# Shaping a nanobody for a FlgD/Vpr Ig-like domain

A lone tyrosine stands out in this binding site, on a strand that leads into a loop containing a glycine and a proline. It belongs to the target, a FlgD/Vpr Ig-like domain-containing protein from a Poribacteria bacterium. The binder is a nanobody of 116 residues. Every structure and binding verdict here comes from computation, not experiment.

Target sequence: MSVHITPKTIQKWIDIAHTADDGSLTFRRGIANLETLLAILAPAETALLPNYPNPFNPETWIPYHLAHAADVTVAIYDTKGAPVRLLDLGHQSAGYYTDRAKAAYWDGRNDSGELVTSGIYFYQLHAGNYTALRRMVILK

Starting nanobody: QLQLVESGGGLVQAGGSLRLSCTASGSYAAAGWFRQGPGKEREFVAYIFVAYDTTYYADSVKGRFTISRDNAKNTLYLQMNSLKSEDTAVYYCAAKPSIFDPSYVWGKGTRVTVSS

Folding the sequences together gives this model.
């Protein structure tokens, strides 16, 4: 069975290599080559993915891919297009932001810290010139 | 219908400055600037979201260009400093009337030429 070469797999190899690092030039070149490969395997396209869980109460994770390093935000709106919450995720490298450790996190609270009501909400990713809008559902 | 009219393009020497303006006929949720150089695809330059007054810039222009708004005049600006020959392009104003609109409304563009 062939090994799937993914950014996650390459990061595991880099982590193992750092644990075993003997300080030699050959070992350091190996790590540098793996880091170069990781950059090549970054996502081809920036994309906003479906939140999980959905429906949710009160919290959800908002996964995305970044094809290029960018300043990233997720803005949350109600059905009238009024702002609910801004998640400022800062500057992020190209990569896959899909698991709970990396995806955007929303605790279901508005900018005032209050839990929002059940209903339909929208989340919008901004990353450089990429924008996308998706719908999510809070069911309490 | 939202309409956008750009102005302020022209010829400028490298290292110089220029300010572009874009007057809108109505309100919008987000607006910005794009550019298209000779033989190149149109590329993002800068934009602003009205609800949070948040601004975003392409890496190639960060620190040199500043996007801003004058709400009283319903006008979007792009202040371009330290201009380089690679900034030569037609600059387009673009806006979304609502965050739910899937595409931008575009202006006709204004030409910026940066000479050495």
């Amino acid at each position: 069975m062939s090994v799937h070469i993914t950014p996650k797999t390459i990061q595991k190899w880099i982590d193992i290599a750092h644990t075993a690092d003997d300080g030699s030039l050959t070992f350091r070149r190996g790590i540098a080559n793996l880091e170069t490969l990781l950059a090549i395997l970054a996502p081809a396209e920036t994309a906003l993915l479906p939140n999980y869980p959905n429906p949710f109460n009160p919290e959800t994770w908002i996964p995305y891919h970044l094809a290029h390093a960018a300043d990233v935000t997720v803005a949350i709106y109600d059905t009238k297009g009024a702002p609910v919450r801004l998640l400022d995720l800062g500057h992020q490298s190209a990569g896959y932001y899909t698991d709970r450790a990396k995806a955007a996190y929303w605790d279901g609270r508005n900018d005032s810290g209050e839990l929002v009501t059940s209903g339909i909400y929208f989340y919008q990713l901004h990353a450089g010139n990429y924008t996308a809008l998706r719908r999510m559902v809070i069911l309490k | 219908q939202l309409q956008l009219v750009e102005s302020g393009g022209g010829l400028v020497q490298a290292g110089g400055s220029l300010r572009l303006s874009c007057t809108a006929s109505g309100s919008y949720a987000a607006a910005g600037w794009f550019r298209q150089g000779p033989g190149k695809e149109r590329e993002f330059v800068a934009y602003i979201f009205v609800a949070y007054d948040t601004t975003y810039y392409a890496d190639s222009v960060k620190g040199r260009f500043t996007i801003s708004r004058d709400n009283a005049k319903n006008t979007l600006y792009l202040q371009m400093n330290s201009l380089k020959s690679e900034d030569t392009a037609v600059y387009y104003c673009a806006a979304k009337p609502s965050i739910f609109d899937p595409s931008y409304v575009w202006g006709k563009g204004t030409r910026v030429t940066v000479s050495s």

Numbering runs sequentially along each chain and follows no antibody scheme. At the start, the binder's CDR2 region lies across the target's strands: Y47 and F49 meet target H126, Y56 meets target T73, and Y52 reaches target P83, R85, L86 and D111. In CDR3, I99 rests against the tyrosine, target Y77, while F100 touches target G81, F122 and L133.

Each step makes one or more swaps in the current lead, the best design so far, and is judged against it.

## The CDR2 region and the target's strands

Step 1. Does Y52W strengthen the nanobody's binding to the target?

Prediction: Yes, modelled binding is far stronger, and this variant becomes the current lead. Tryptophan keeps tyrosine's contacts with target P83, R85 and L86 and also hydrogen bonds to D111. It gives up a bond to the target's R85 backbone but reaches A75 and Y77. Nearby, binder Y47 and Y56 lose their original hydrogen bonds, while F44, F49 and T54 gain contacts. The larger ring probably helps by covering more nonpolar surface while still offering a hydrogen bond donor.

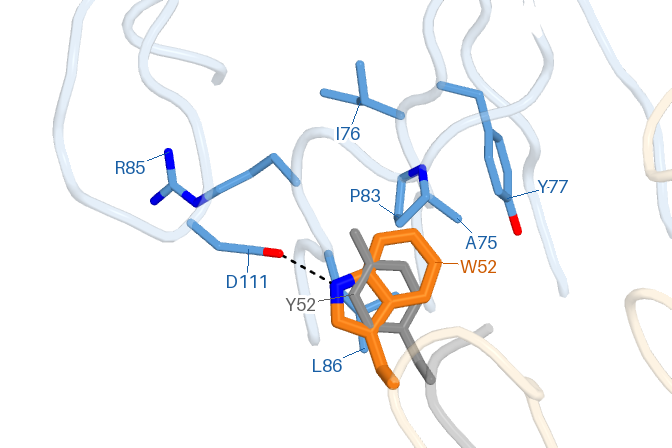
Y52W beside target A75, Y77, P83, R85, L86 and D111, with the old side chain gray, the new one orange and target residues blue. Each close-up shows one of several predicted models, with close polar atoms joined by dashes; the text counts only contacts that most of the models share.

Step 2. How does Y56D rate: better binder, worse binder, or equivalent?

Prediction: A far worse binder is expected. Tyrosine lies against target T73 and D88 and hydrogen bonds to the latter. With aspartate, the nanobody cannot be placed reliably. A plausible reason is repulsion between the new negative charge and target D71 and D88.

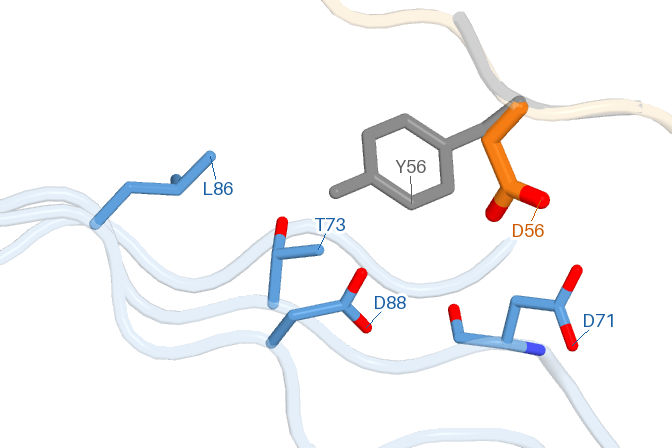
Y56D laid onto the lead's pose, near target D71, T73, L86 and D88.

## Around the target's Y77 and T73

Step 3. How does binding shift, if at all, with I99T?

Prediction: Computed binding shifts downward. Isoleucine touches target Y77, G81 and L133. Threonine keeps the first two and adds a hydrogen bond to the G81 backbone, but no longer reaches L133. Although binder F100 also picks up target Y77, these gains apparently do not repay the loss of nonpolar contact.

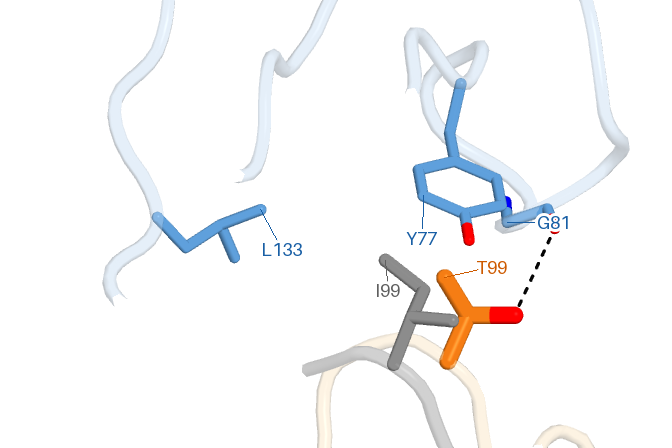
I99T with target Y77, G81 and L133.

Step 4. Do T54L and Y56F together strengthen binding?

Prediction: No, predicted binding gets far weaker. L54 adds a contact with target T73, while F56, lacking a hydroxyl, leaves target D88 and meets H126. Elsewhere, binder K96 loses its hydrogen bond to target T131, and binder F49 and I99 lose some packing. Either swap could be behind this wider disturbance.

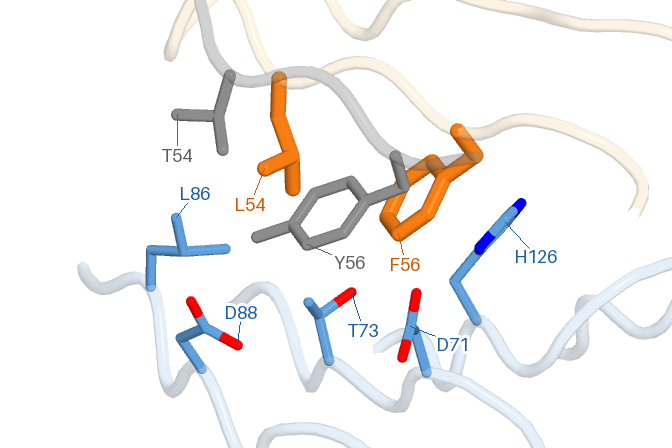
T54L and Y56F among target D71, T73, L86, D88 and H126.

Step 5. Is the I99F variant a better binder, a worse one, or equivalent?

Prediction: A far worse binder in the model. Phenylalanine keeps all of isoleucine's partners and adds target F122, but its binder neighbour F100 loses target G81 and L133. The ring seems to crowd that neighbour out. Taken with threonine, this suggests that position 99 suits a nonpolar side chain of moderate size.

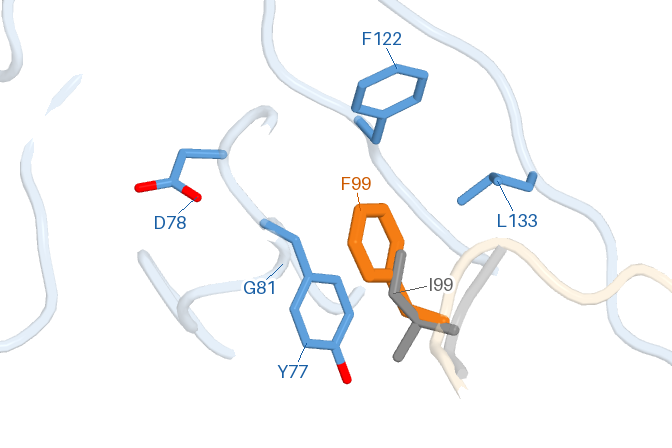
I99F beside target Y77, G81, F122 and L133.

Step 6. Which way, if any, does binding move with F49L and T54I?

Prediction: Modelled binding stays about the same, and neither swap is carried forward from this step. Phenylalanine sits against target T73, L86 and H126, whereas leucine only grazes the strands. I54 meets target L86 as threonine does, and binder Y56 moves its hydrogen bond from target D88 to T73. A ring at 49 appears dispensable in this combination.

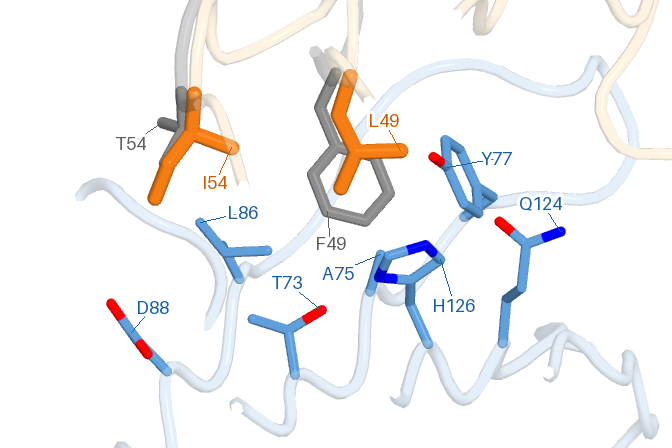
F49L and T54I over target T73, A75, Y77, L86 and H126.

Step 7. Does combining Y47M, A51G and W52Y strengthen binding?

Prediction: No, binding is expected to be far weaker. M47 loses touch with target H126, G51 only brushes target P83, and Y52 lacks tryptophan's reach to target A75 and Y77, despite new hydrogen bonds to the target's backbone. Undoing the swap of step 1 probably explains much of the drop, though the other two may contribute.

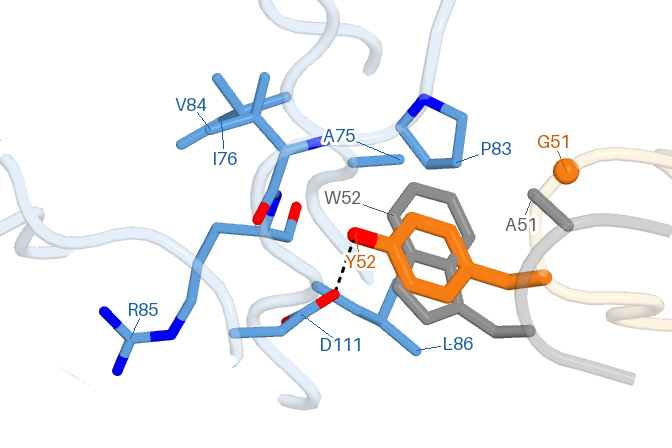
W52Y and A51G near target A75, P83, V84, R85, L86 and D111.

Step 8. Do F49L, A51Y and Y56A make a better, worse or equivalent binder?

Prediction: A better binder by computation, so all three swaps enter the current lead. L49 keeps only target H126, and Y51 meets target P83 as alanine does. A56 gives up target T73 and D88 for D71. New hydrogen bonds join the backbone of binder Y57 to target D71, and binder Y47 to target T73. A small residue at 56 may let the backbone approach, but no single swap can take the credit.

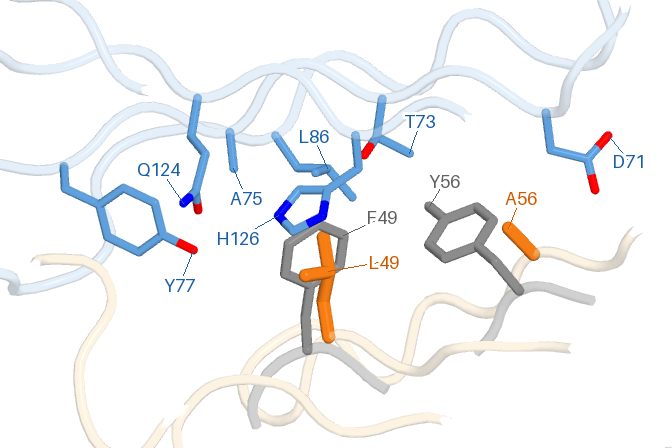
F49L and Y56A with target D71, T73, L86 and H126.

## The CDR3 patch and its CDR2 neighbours

Step 9. Can you tell how binding shifts, if at all, with A56H and F100Q?

Prediction: It shifts far downward in the model. F100 nestles among target T79, G81, F122 and L133, and glutamine replaces all of that with a hydrogen bond to the T79 backbone. H56 turns to target T73 and H126, and binder Y57 loses its bond to target D71. Both regions suffer, so the cost cannot be apportioned.

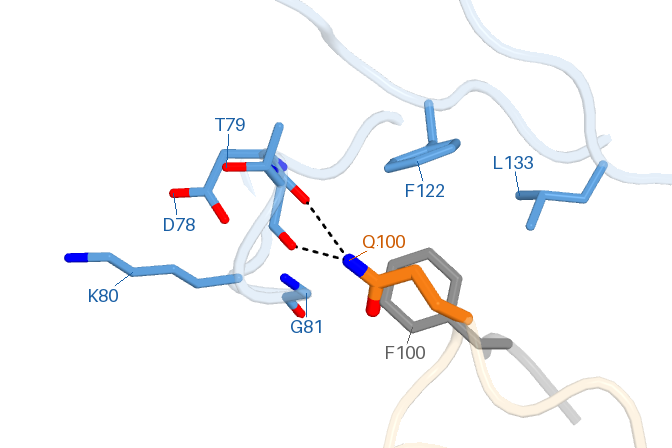
F100Q beside target T79, G81, F122 and L133.

Step 10. Do F100I and Y104M strengthen binding?

Prediction: No, computed binding gets far weaker. No dependable arrangement of the complex emerges, so the new contacts are unknown. Since Y104 only skims target T131 while F100 is well packed, losing the ring at 100 is the likelier cause.

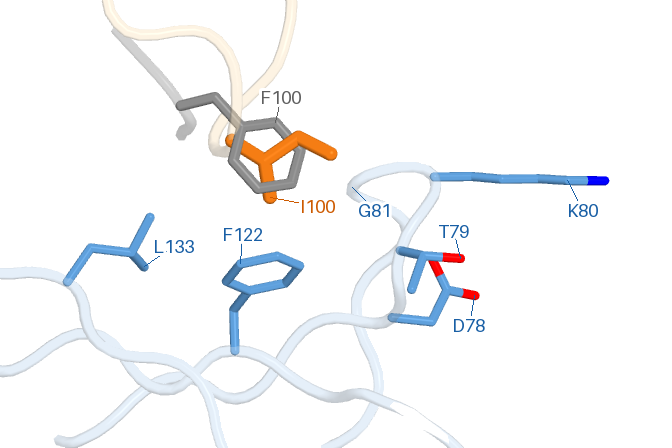
F100I near target T79, G81, F122 and L133.

Step 11. With L49V, T54E and F100T, is the binder better, worse or equivalent?

Prediction: A far worse binder is expected, and its position on the target is uncertain. In the lead, L49 touches target H126, T54 touches target L86, and F100 covers target F122 and L133. A charge beside leucine or a small polar group on that greasy patch could each be costly, as could the shorter valine.

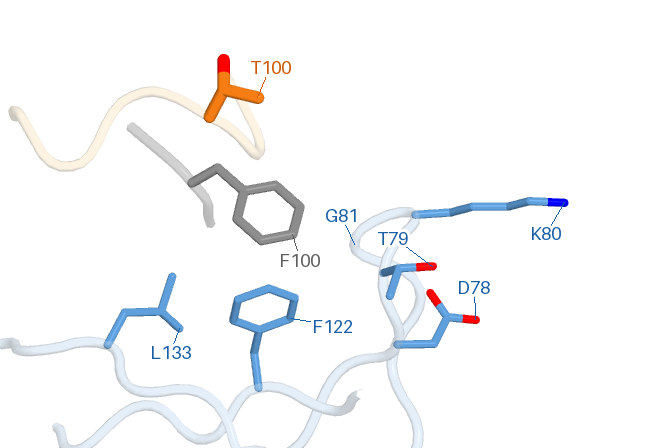
F100T laid onto the lead's pose, with target T79, G81, F122 and L133.

Step 12. How does binding respond, if at all, to L49F, A56Y and Y104N?

Prediction: Predicted binding shifts downward. The restored rings touch more of the target, and Y56 again hydrogen bonds to target D88. However, the bonds from binder Y47 and Y57 to target T73 and D71 disappear, and N104 finds no lasting partner. This largely mirrors step 8 and suggests that extra side chain contact need not mean a better fit.

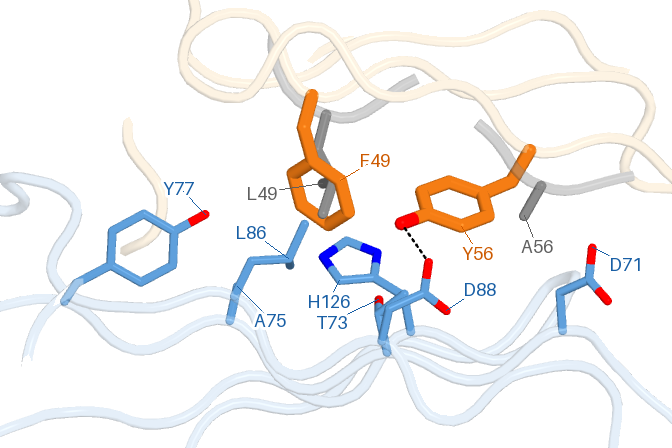
L49F and A56Y among target D71, T73, A75, L86, D88 and H126.

Step 13. Does the set A56R, I99L and F100L strengthen binding?

Prediction: No, modelled binding gets far weaker. R56 forms a salt bridge with target D88, but binder Y57 loses target D71 and binder L49 loses target H126. L99 holds only target Y77, and neither new leucine reaches target L133. The salt bridge apparently cannot offset these combined losses.

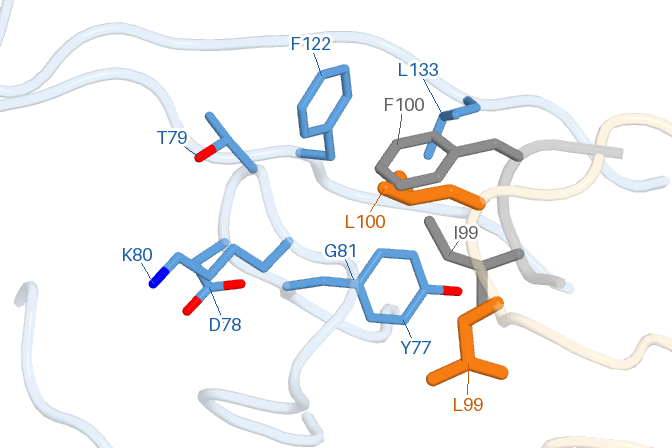
I99L and F100L with target Y77, T79, G81, F122 and L133.

## Across the site from the target's P83

Step 14. Does Y51R give a better binder, a worse one, or an equivalent?

Prediction: A worse binder, as computed. Tyrosine and arginine both lean on target P83, so the contacts do not explain the decline.

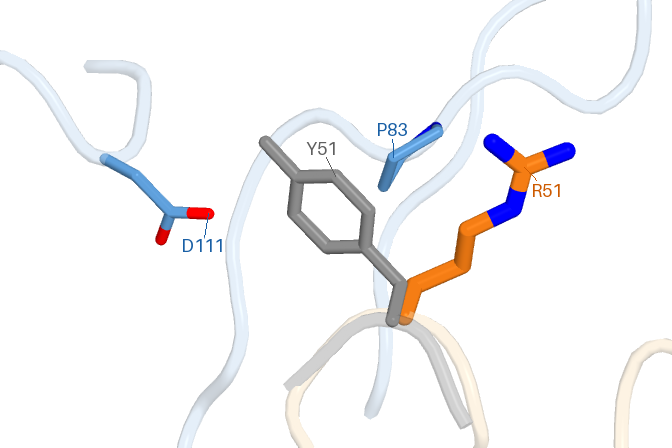
Y51R beside target P83 and D111.

Step 15. What shift in binding, if any, follows L49Y, W52F and F100I?

Prediction: A large downward shift is expected, with no trustworthy placement of the nanobody. Phenylalanine at 52 cannot donate tryptophan's hydrogen bond to target D111, and isoleucine at 100 removes the ring that covers target F122 and L133. Tyrosine at 49 adds bulk near target H126. Any of these might be responsible.

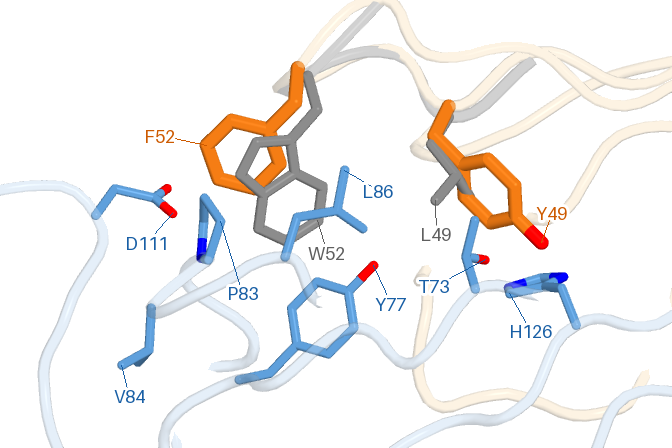
W52F and L49Y laid onto the lead's pose, near target T73, Y77, P83, L86, D111 and H126.

Step 16. Do Y51A and S103Y strengthen binding?

Prediction: No, predicted binding stays about the same, and the lead is unchanged. Alanine touches target P83 just as tyrosine does, and neither residue at 103 makes a lasting contact. The large ring at 51 seems to add little.

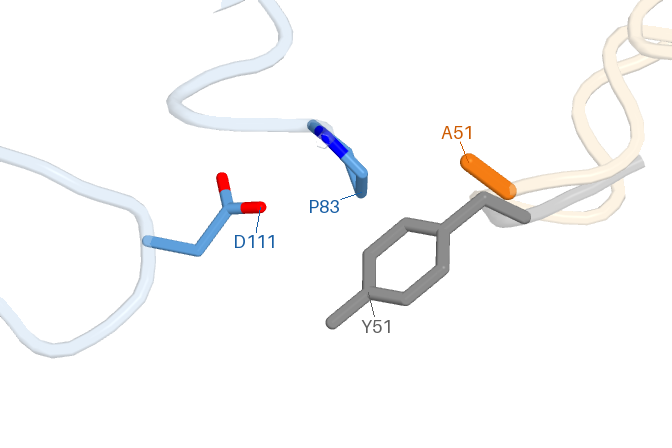
Y51A with target P83 and D111.

Step 17. How do Y47S and Y51A rate together: better, worse or equivalent?

Prediction: A better binder in the model, and both swaps join the current lead. Serine gives up tyrosine's hydrogen bond to target T73 and its contact with target H126, while A51 stays on target P83. The contacts offer no explanation for the gain. Step 16 points toward Y47S as the source, although neither swap is tested alone.

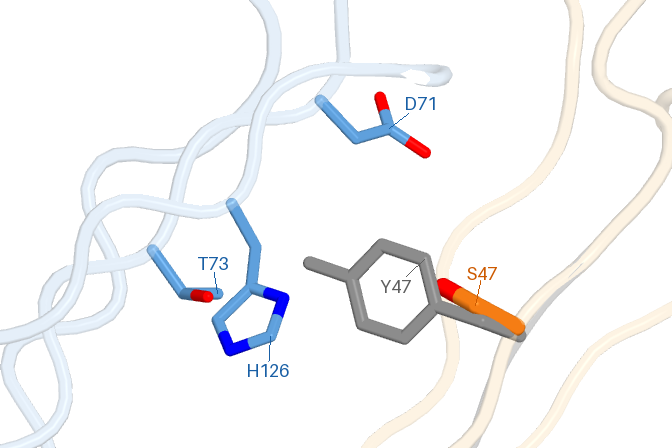
Y47S near target D71, T73 and H126.

Step 18. How does binding shift, if at all, with I99L and F100L?

Prediction: Computed binding shifts far downward, and the lead stands. Together I99 and F100 cover target Y77, G81, F122 and L133, whereas the double leucine variant finds no reliable fit. The same pair appears in step 13, and here it does harm without A56R. Shape, as well as hydrophobicity, seems to matter at this patch.

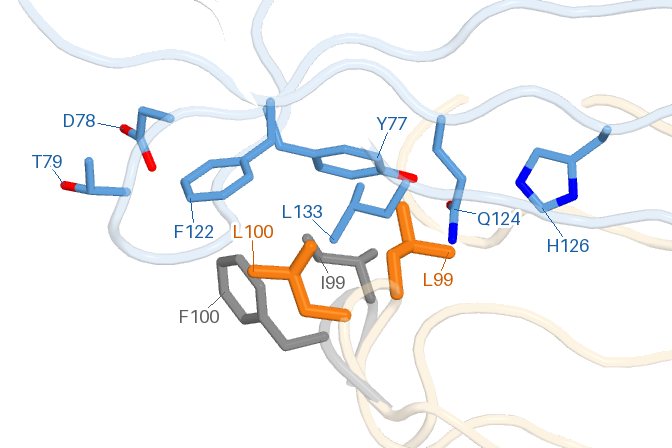
I99L and F100L laid onto the lead's pose, with target Y77, T79, F122 and L133.

## What this target wants

The best design overall is the one from step 17. It differs from the start by Y47S, F49L, Y52W and Y56A, and is predicted to bind far better, with a confidently modelled interface.

Final nanobody: QLQLVESGGGLVQAGGSLRLSCTASGSYAAAGWFRQGPGKEREFVASILVAWDTTAYADSVKGRFTISRDNAKNTLYLQMNSLKSEDTAVYYCAAKPSIFDPSYVWGKGTRVTVSS

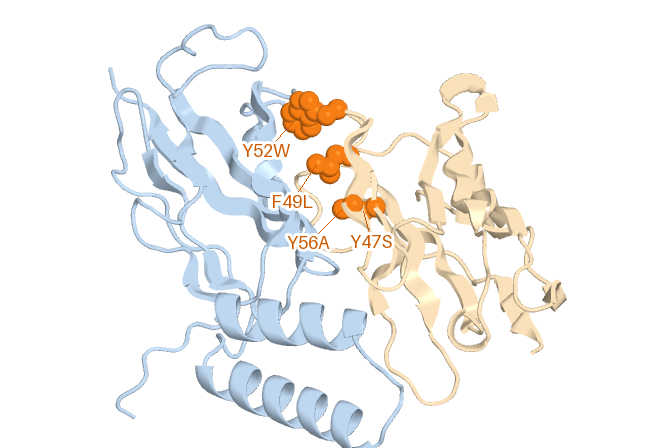
The whole final complex, with the target pale blue, the binder pale orange and the side chains that differ from the start as orange spheres.

The predictions favor two nonpolar anchors around target Y77. One is tryptophan at binder position 52, which spans target A75, Y77, P83, R85 and L86 and hydrogen bonds to D111. The other is isoleucine at 99 with phenylalanine at 100, fitted against target G81, F122 and L133. Polar contacts surround them: binder Y57 and K62 hold target D71, binder D59 bonds to target H91, and binder K96 bonds to target T131.

Elsewhere in the CDR2 region, the predictions favor modest side chains, with serine at 47, leucine at 49 and alanine at 51 and 56, although that evidence comes from combined swaps. They disfavor aspartate at 56 beside the target's acidic residues, arginine at 51, and threonine or phenylalanine at 99. They also favor leaving F100 in place, since every variant that replaces it, always alongside other swaps, is predicted to bind far more weakly.